Designing a minibinder for an OmpA-like domain

The surface in question belongs to an OmpA-like domain-containing protein from Alphaproteobacteria, and takes in the N-terminal helix and an exposed strand near the C-terminus. An 81-residue minibinder covers it, pairing its fourth strand with that strand and laying its second helix against that helix. Every structure and outcome here comes from prediction, not experiment.

Target sequence: MAAILKQVSSTIPDDVSWVLRVDGHTDNTPLSGNGPFSDNWQLSQARALAVVKHLIRKQGVEPSHLAANGFGQYQPIRSGREDADLAINRRIELFITPK

Starting binder: SDDNLRAIREILDDGGDRRVEAIFEVDDDDGDVVRRYTAEAFRRGDDAVLRLTDEDGDSIELVARKPHRRALVEIVYRLIQ

The predicted pose of the binder on its target:
């Protein structure tokens, strides 16, 4: 993942007309309770925040160009529960948007 | 792999409702690590989408609409250099 984030940060223009929106998503598998996160909302937000922190710390992206969102399990792009469906829904989206 | 890159570029620029899948290897950390990615390119409404999944099942979607769709093409180009 780090290589992808490096290329994203190096490819987007430096001007102030854009925001990179980082949206975290989970599949609809309930968390076991044995990990550091209590639910899929918290997990999705933590994943988005981790990406934002990497972009700032490792790639030098200005914080004013970044936003992080967590959507939990509730914005699926696939409706099934097969492993392939779960994997597609368990994702990070980076939106290159105008401010 | 040049044919796959051209197909991805065409879909990201003006491919309509088509979807293309390709597998390619990317040098990471200035060539210290080689990682394999499954790349899917498709349009979702006005958005161009590039989905990259590594061997561990971690995926990321890069999403852009006009005027930024060309940035996705450039990212693919740089990843395979």
């Amino acid at each position: 993942m780090a290589a992808i984030l490096k290329q994203v940060s190096s490819t987007i223009p430096d001007d102030v007309s854009w925001v990179l929106r980082v949206d975290g998503h989970t599949d609809n598998t309930p968390l076991s309770g044995n990990g550091p996160f209590s639910d899929n909302w918290q997990l999705s937000q933590a994943r988005a925040l981790a990406v934002v922190k990497h972009l700032i710390r490792k790639q030098g992206v200005e914080p004013s160009h970044l936003a992080a969102n967590g959507f939990g399990q509730y914005q699926p792009i696939r409706s099934g529960r097969e492993d392939a469906d779960l994997a597609i829904n368990r994702r990070i989206e980076l939106f290159i948007t105008p401010k | 792999s040049d044919d796959n890159l051209r197909a991805i570029r065409e879909i990201l620029d003006d491919g309509g409702d088509r979807r293309v899948e390709a597998i390619f290897e990317v040098d990471d950390d200035d060539g210290d690590v080689v990682r394999r990615y499954t790349a899917e390119a498709f349009r979702r409404g006005d958005d161009a989408v590039l989905r990259l999944t590594d061997e561990d099942g971690d995926s990321i979607e890069l999403v852009a609409r006009k005027p930024h769709r060309r940035a996705l093409v450039e990212i693919v180009y740089r990843l395979i250099q």

Each design makes one change to the best binder so far, called the reference. Changed residues are the binder's, and the residues they touch are the target's.

Design 1. Problem: Arg78, on the second helix, touches Gln7 and hydrogen-bonds to Ser10. What does Arg78→Gln do to binding? Solution: Predicted binding is essentially unchanged, and the reference stays. Glutamine keeps only the Gln7 contact, so the hydrogen bonds seem dispensable.

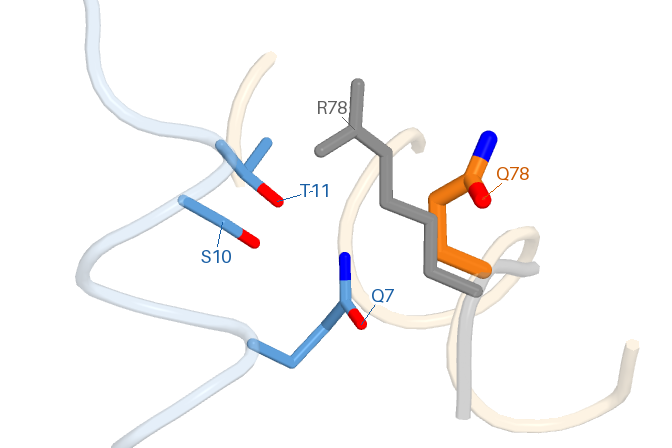
Arg78→Gln near the target's Gln7, Ser10 and Thr11, with the old side chain gray, the new one orange and target residues blue. These views use one predicted model apiece and draw its polar contacts as dashes; a bond that most other predictions lack is treated as absent in the text.

Design 2. Problem: Ala71, on the same helix, only grazes Thr11 and Ile96. Does Ala71→Thr improve the binder? Solution: It appears so, and this becomes the reference. Threonine rests against Thr11 and Ile12, probably filling a small space that alanine leaves empty.

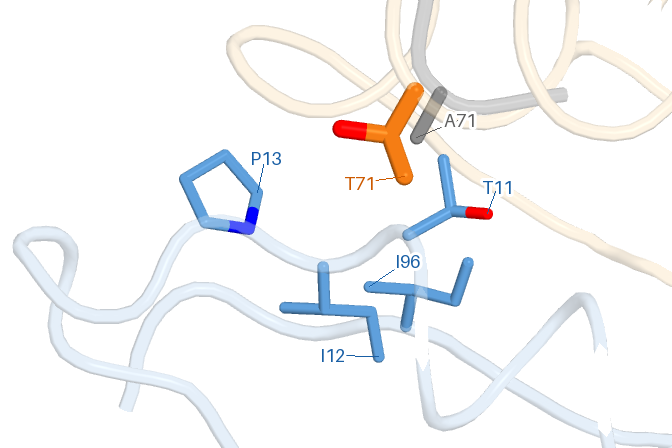
Ala71→Thr with the target's Thr11, Ile12, Pro13 and Ile96.

Design 3. Problem: Tyr37, on the second strand, touches Ile4 and hydrogen-bonds to the backbone of Met1. How does Tyr37→Phe compare? Solution: It probably underperforms the reference. Phenylalanine makes no lasting contact, suggesting that the hydroxyl holds the ring in place.

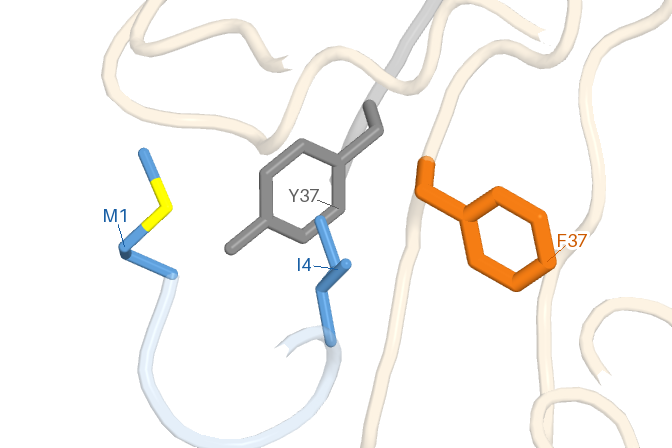
Tyr37→Phe with the target's Met1 and Ile4.

Design 4. Problem: Ile60, on the fourth strand, sits among Met1, Ile4, Ile92 and Leu94. Where would Ile60→Asn stand in affinity? Solution: It is predicted to fall far short of the reference. No reliable bound arrangement emerges, presumably because this oily pocket offers an amide few hydrogen-bond partners.

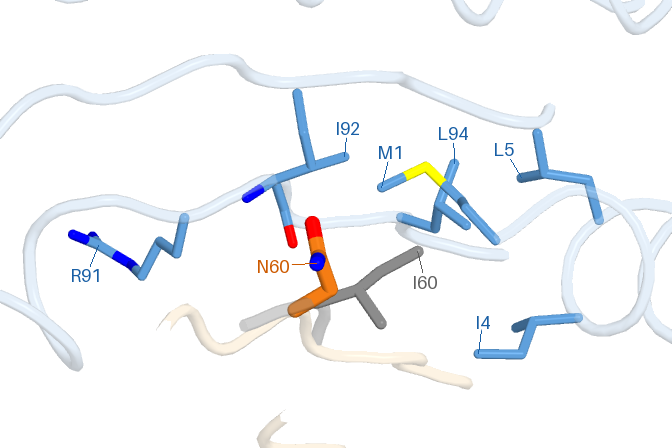
Ile60→Asn, overlaid on the reference pose, with the target's Met1, Ile4, Ile92 and Leu94.

Design 5. Problem: In that same pocket, would Ile60→Asp be a gain or a loss? Solution: A large predicted loss, again without a dependable docking position. Burying a charge is costly, but asparagine's similar result suggests that losing the hydrophobic side chain is damaging enough.

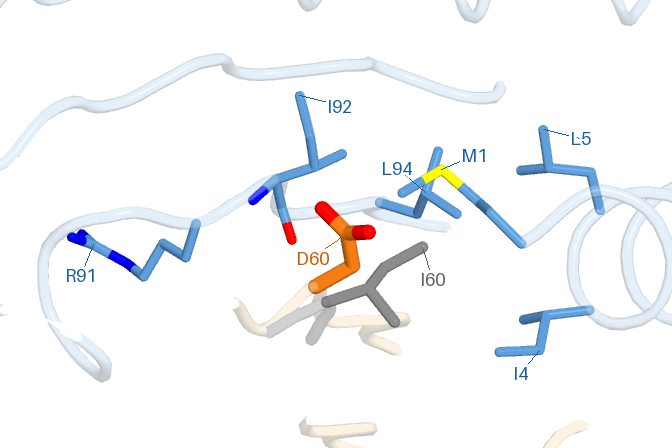
Ile60→Asp, overlaid on the reference pose, with the target's Met1, Ile4, Ile92 and Leu94.

Design 6. Problem: His68, in a loop, lies against Val16, Ile96, Thr97 and Pro98. True or false: His68→Ile binds about as well as the reference? Solution: False; it is predicted to bind worse. Isoleucine reaches only Ile96 and Thr97, perhaps because a branched chain covers this patch less well than a flat ring.

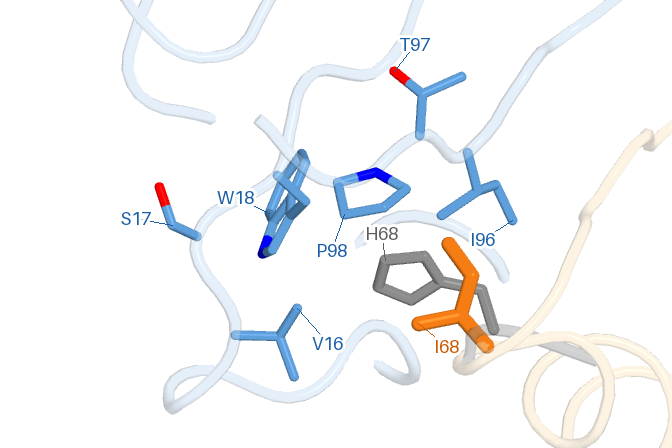
His68→Ile with the target's Val16, Ile96, Thr97 and Pro98.

Design 7. Problem: Glu74, on the second helix, leans on Thr11. What is the effect of Glu74→Gln? Solution: Predicted binding holds about level, so the reference stays. Glutamine merely brushes Thr11, implying that neither the charge nor this contact contributes much.

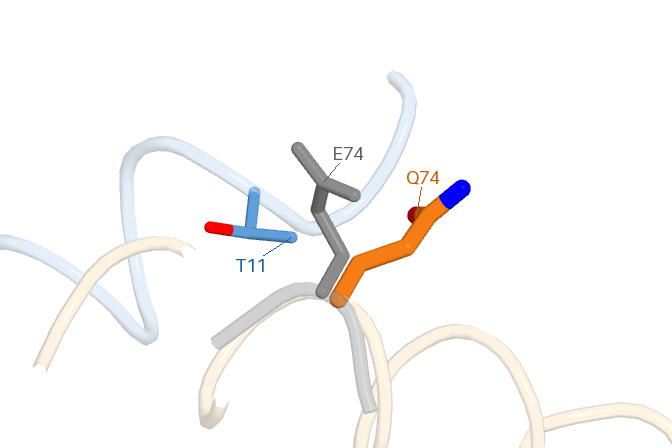
Glu74→Gln with the target's Thr11.

Design 8. Problem: Ile75, next along the helix, fits against Gln7, Val8 and Thr11. Is Ile75→Glu an improvement? Solution: It appears not; predicted binding worsens sharply, and the binder's placement becomes uncertain. A carboxylate between the helices would probably shed water without finding a countercharge.

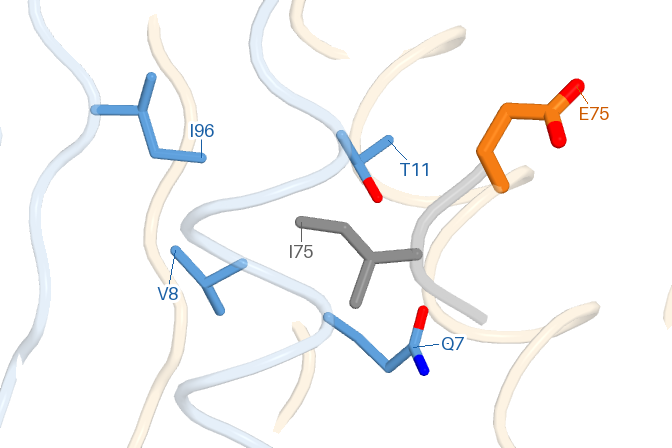
Ile75→Glu, overlaid on the reference pose, with the target's Gln7, Val8 and Thr11.

Design 9. Problem: Return to His68, on its patch of Val16 and Ile96 to Pro98. How does His68→Asp measure up? Solution: It probably underperforms the reference by a wide margin, yielding no convincing complex. Short, charged aspartate seems ill suited to this largely nonpolar surface.

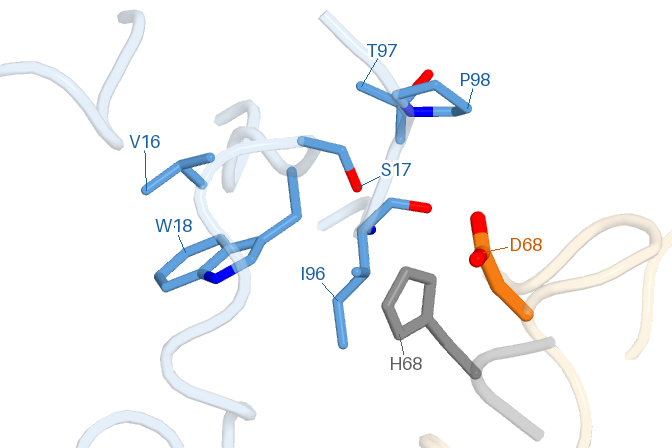
His68→Asp with the target's Val16, Ile96, Thr97 and Pro98.

Design 10. Problem: Asp58, on the fourth strand, forms a salt bridge with Arg90. How would Asp58→Glu compare in affinity? Solution: It closely matches the reference in prediction and is not kept. Glutamate pairs with the target's Arg47 instead, apparently an even trade.

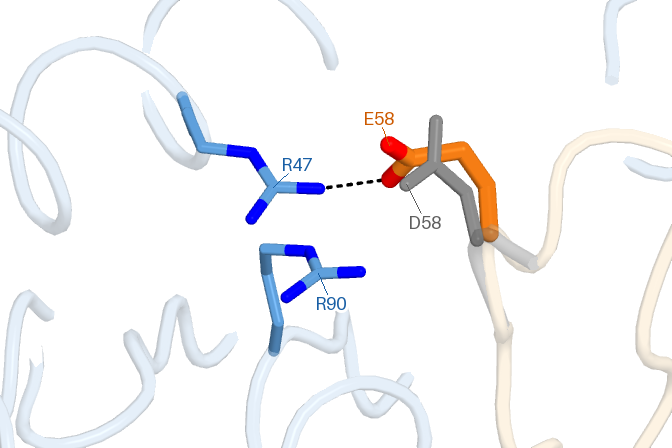
Asp58→Glu with the target's Arg47 and Arg90.

Design 11. Problem: Leu52, on the third strand, presses on Ile4. Is Leu52→Gln a gain or a loss? Solution: A predicted loss. Glutamine still touches Ile4, but the binder's Tyr37 no longer does, and its Ile60 leaves Met1. A polar group probably unsettles this hydrophobic cluster.

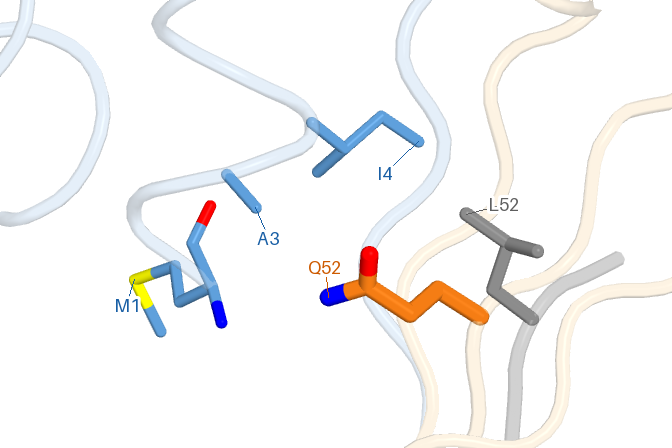
Leu52→Gln with the target's Met1, Ala3 and Ile4.

Design 12. Problem: Ser59, on the fourth strand, hydrogen-bonds to Ala87's backbone and pairs, backbone to backbone, with Ile92. True or false: Ser59→Val leaves binding about equal? Solution: False; predicted binding improves, making this the reference. Valine keeps the pairing and nestles against Ala87, Ile88 and Arg91. That packing, plus valine's preference for strands, likely outweighs the lost hydrogen bond.

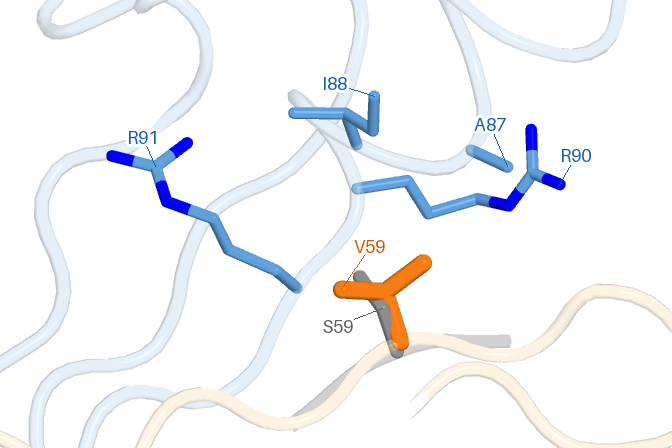
Ser59→Val with the target's Ala87, Ile88 and Arg91.

Design 13. Problem: In the new reference, His68 touches just Ile96 and Thr97. What follows from His68→Phe? Solution: Improved predicted binding, and the change is carried forward. Phenylalanine spans Val16, Ile96, Thr97 and Pro98. Since isoleucine and aspartate both fare worse than histidine, the patch seems to favor a ring, preferably a nonpolar one.

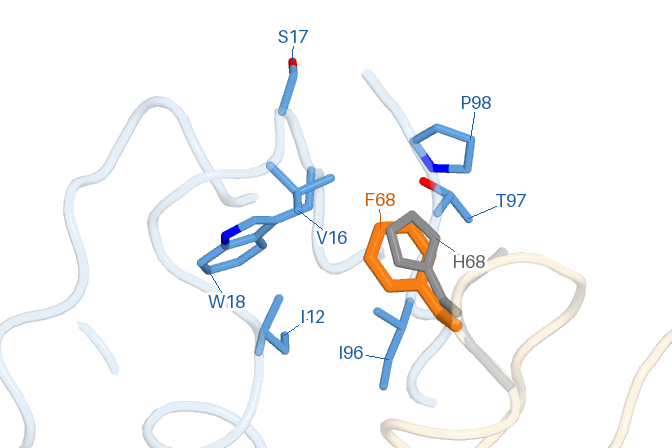
His68→Phe with the target's Val16, Ile96, Thr97 and Pro98.

Design 14. Problem: Asp47, on the binder's third strand, scarcely reaches Phe95. Does Asp47→Glu help? Solution: It appears not; predicted binding worsens. Glutamate is just as distant an acquaintance of Phe95, while the binder's Asp28 gains contacts with the target's N-terminus. The contacts do not explain the decline.

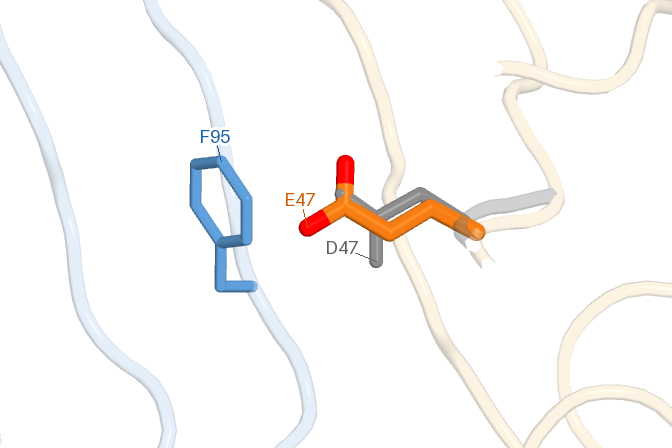
Asp47→Glu with the target's Phe95.

Design 15. Problem: The binder's Arg78 now touches Gln7 and Thr11, hydrogen-bonding to the latter. How does Arg78→Pro compare? Solution: It probably underperforms the reference. Proline retains only Gln7, and the binder's Ile60 and Leu62 lose Ile4 while its Thr71 loses Thr11. Glutamine is tolerated with the same lone contact, so helix distortion is the likelier cause.

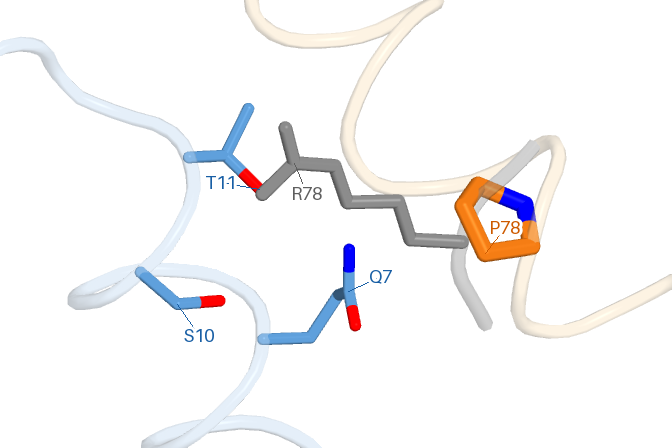
Arg78→Pro with the target's Gln7, Ser10 and Thr11.

Design 16. Problem: Glu61, on the fourth strand, makes backbone hydrogen bonds to Ile92 and Leu94 and lies against the like-charged Glu93. Where would Glu61→Phe stand in affinity? Solution: It is predicted to fall short of the reference. Phenylalanine keeps the pairing and touches Ile77, Arg91 and Glu93, but the binder's Val59 loses Arg91 and its Arg51 loses Ile88. The ring may crowd its neighbors, outweighing any relief from repulsion.

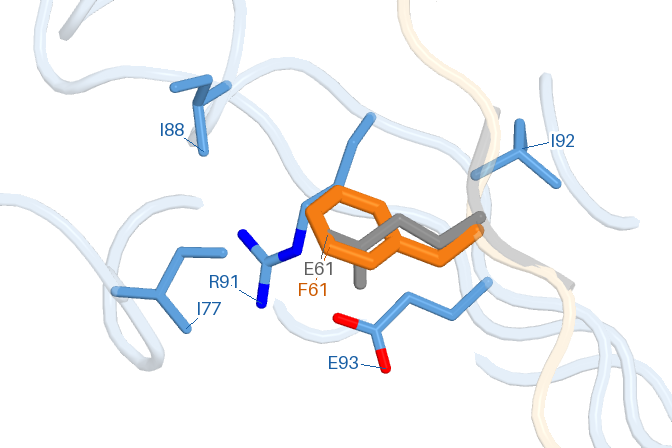
Glu61→Phe with the target's Ile77, Arg91 and Glu93.

Design 17. Problem: Consider Ile75 again, against Gln7, Val8 and Thr11. Gain or loss for Ile75→Met? Solution: A predicted loss, though milder than with glutamate. Methionine gives up Gln7, keeps Val8 and Thr11, and reaches Ile12 and Ile96. Hydrophobicity alone seems insufficient; isoleucine's compact shape may fit better.

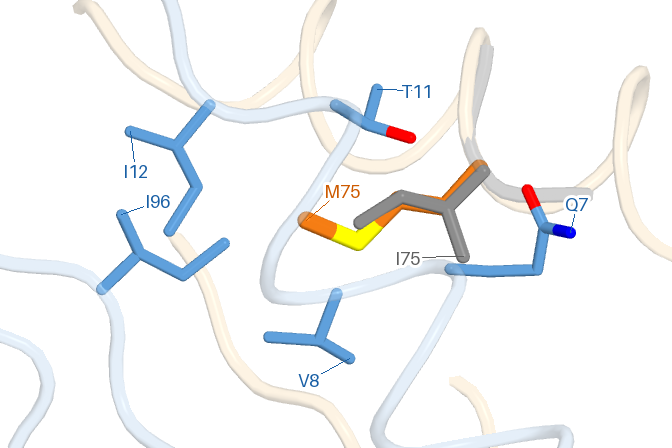
Ile75→Met with the target's Gln7, Val8, Thr11, Ile12 and Ile96.

Design 18. Problem: Thr71 rests on Thr11 and Ile12. True or false: Thr71→Trp binds about as well as the reference? Solution: False; it is predicted to bind worse. Tryptophan touches Ile12 and Pro13 but abandons Thr11. The space apparently holds more than alanine but less than an indole ring.

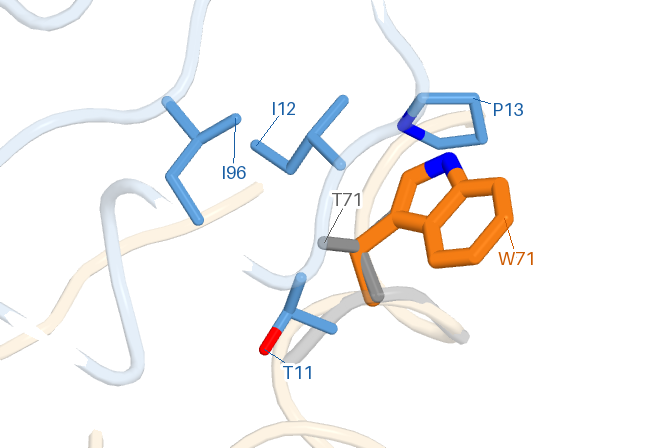
Thr71→Trp with the target's Thr11, Ile12 and Pro13.

The best binder is design 13, which combines Ala71→Thr, Ser59→Val and His68→Phe and is predicted to bind far better than the starting design.

Final binder: SDDNLRAIREILDDGGDRRVEAIFEVDDDDGDVVRRYTAEAFRRGDDAVLRLTDEDGDVIELVARKPFRRTLVEIVYRLIQ

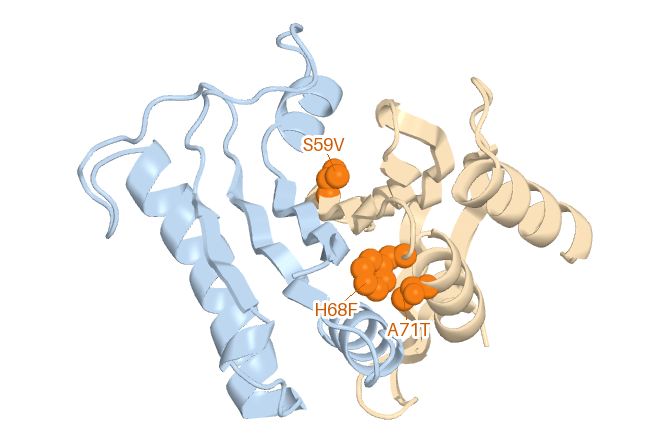
The final complex, with the target pale blue, the binder pale orange and the changed side chains as orange spheres.

What does this target want? The predictions favor a strand, binder residues 59 to 63, paired with the target's Ile92 to Ile96, and hydrophobic packing around its Ile4, Val8 and Leu94. On the binder, Ile60 and Ile75 look most critical, supported by Leu52 and by Tyr37 with its hydroxyl. Around that core, the predictions prefer valine at 59, a nonpolar aromatic ring at 68 and modestly sized threonine at 71. Positions 58, 74 and 78 tolerate the similar polar replacements tried, whereas 47 does better with aspartate than glutamate. They argue against polar or charged replacements at 52, 60 and 75, methionine at 75, isoleucine or aspartate at 68, bulky rings at 61 and 71, and proline at 78.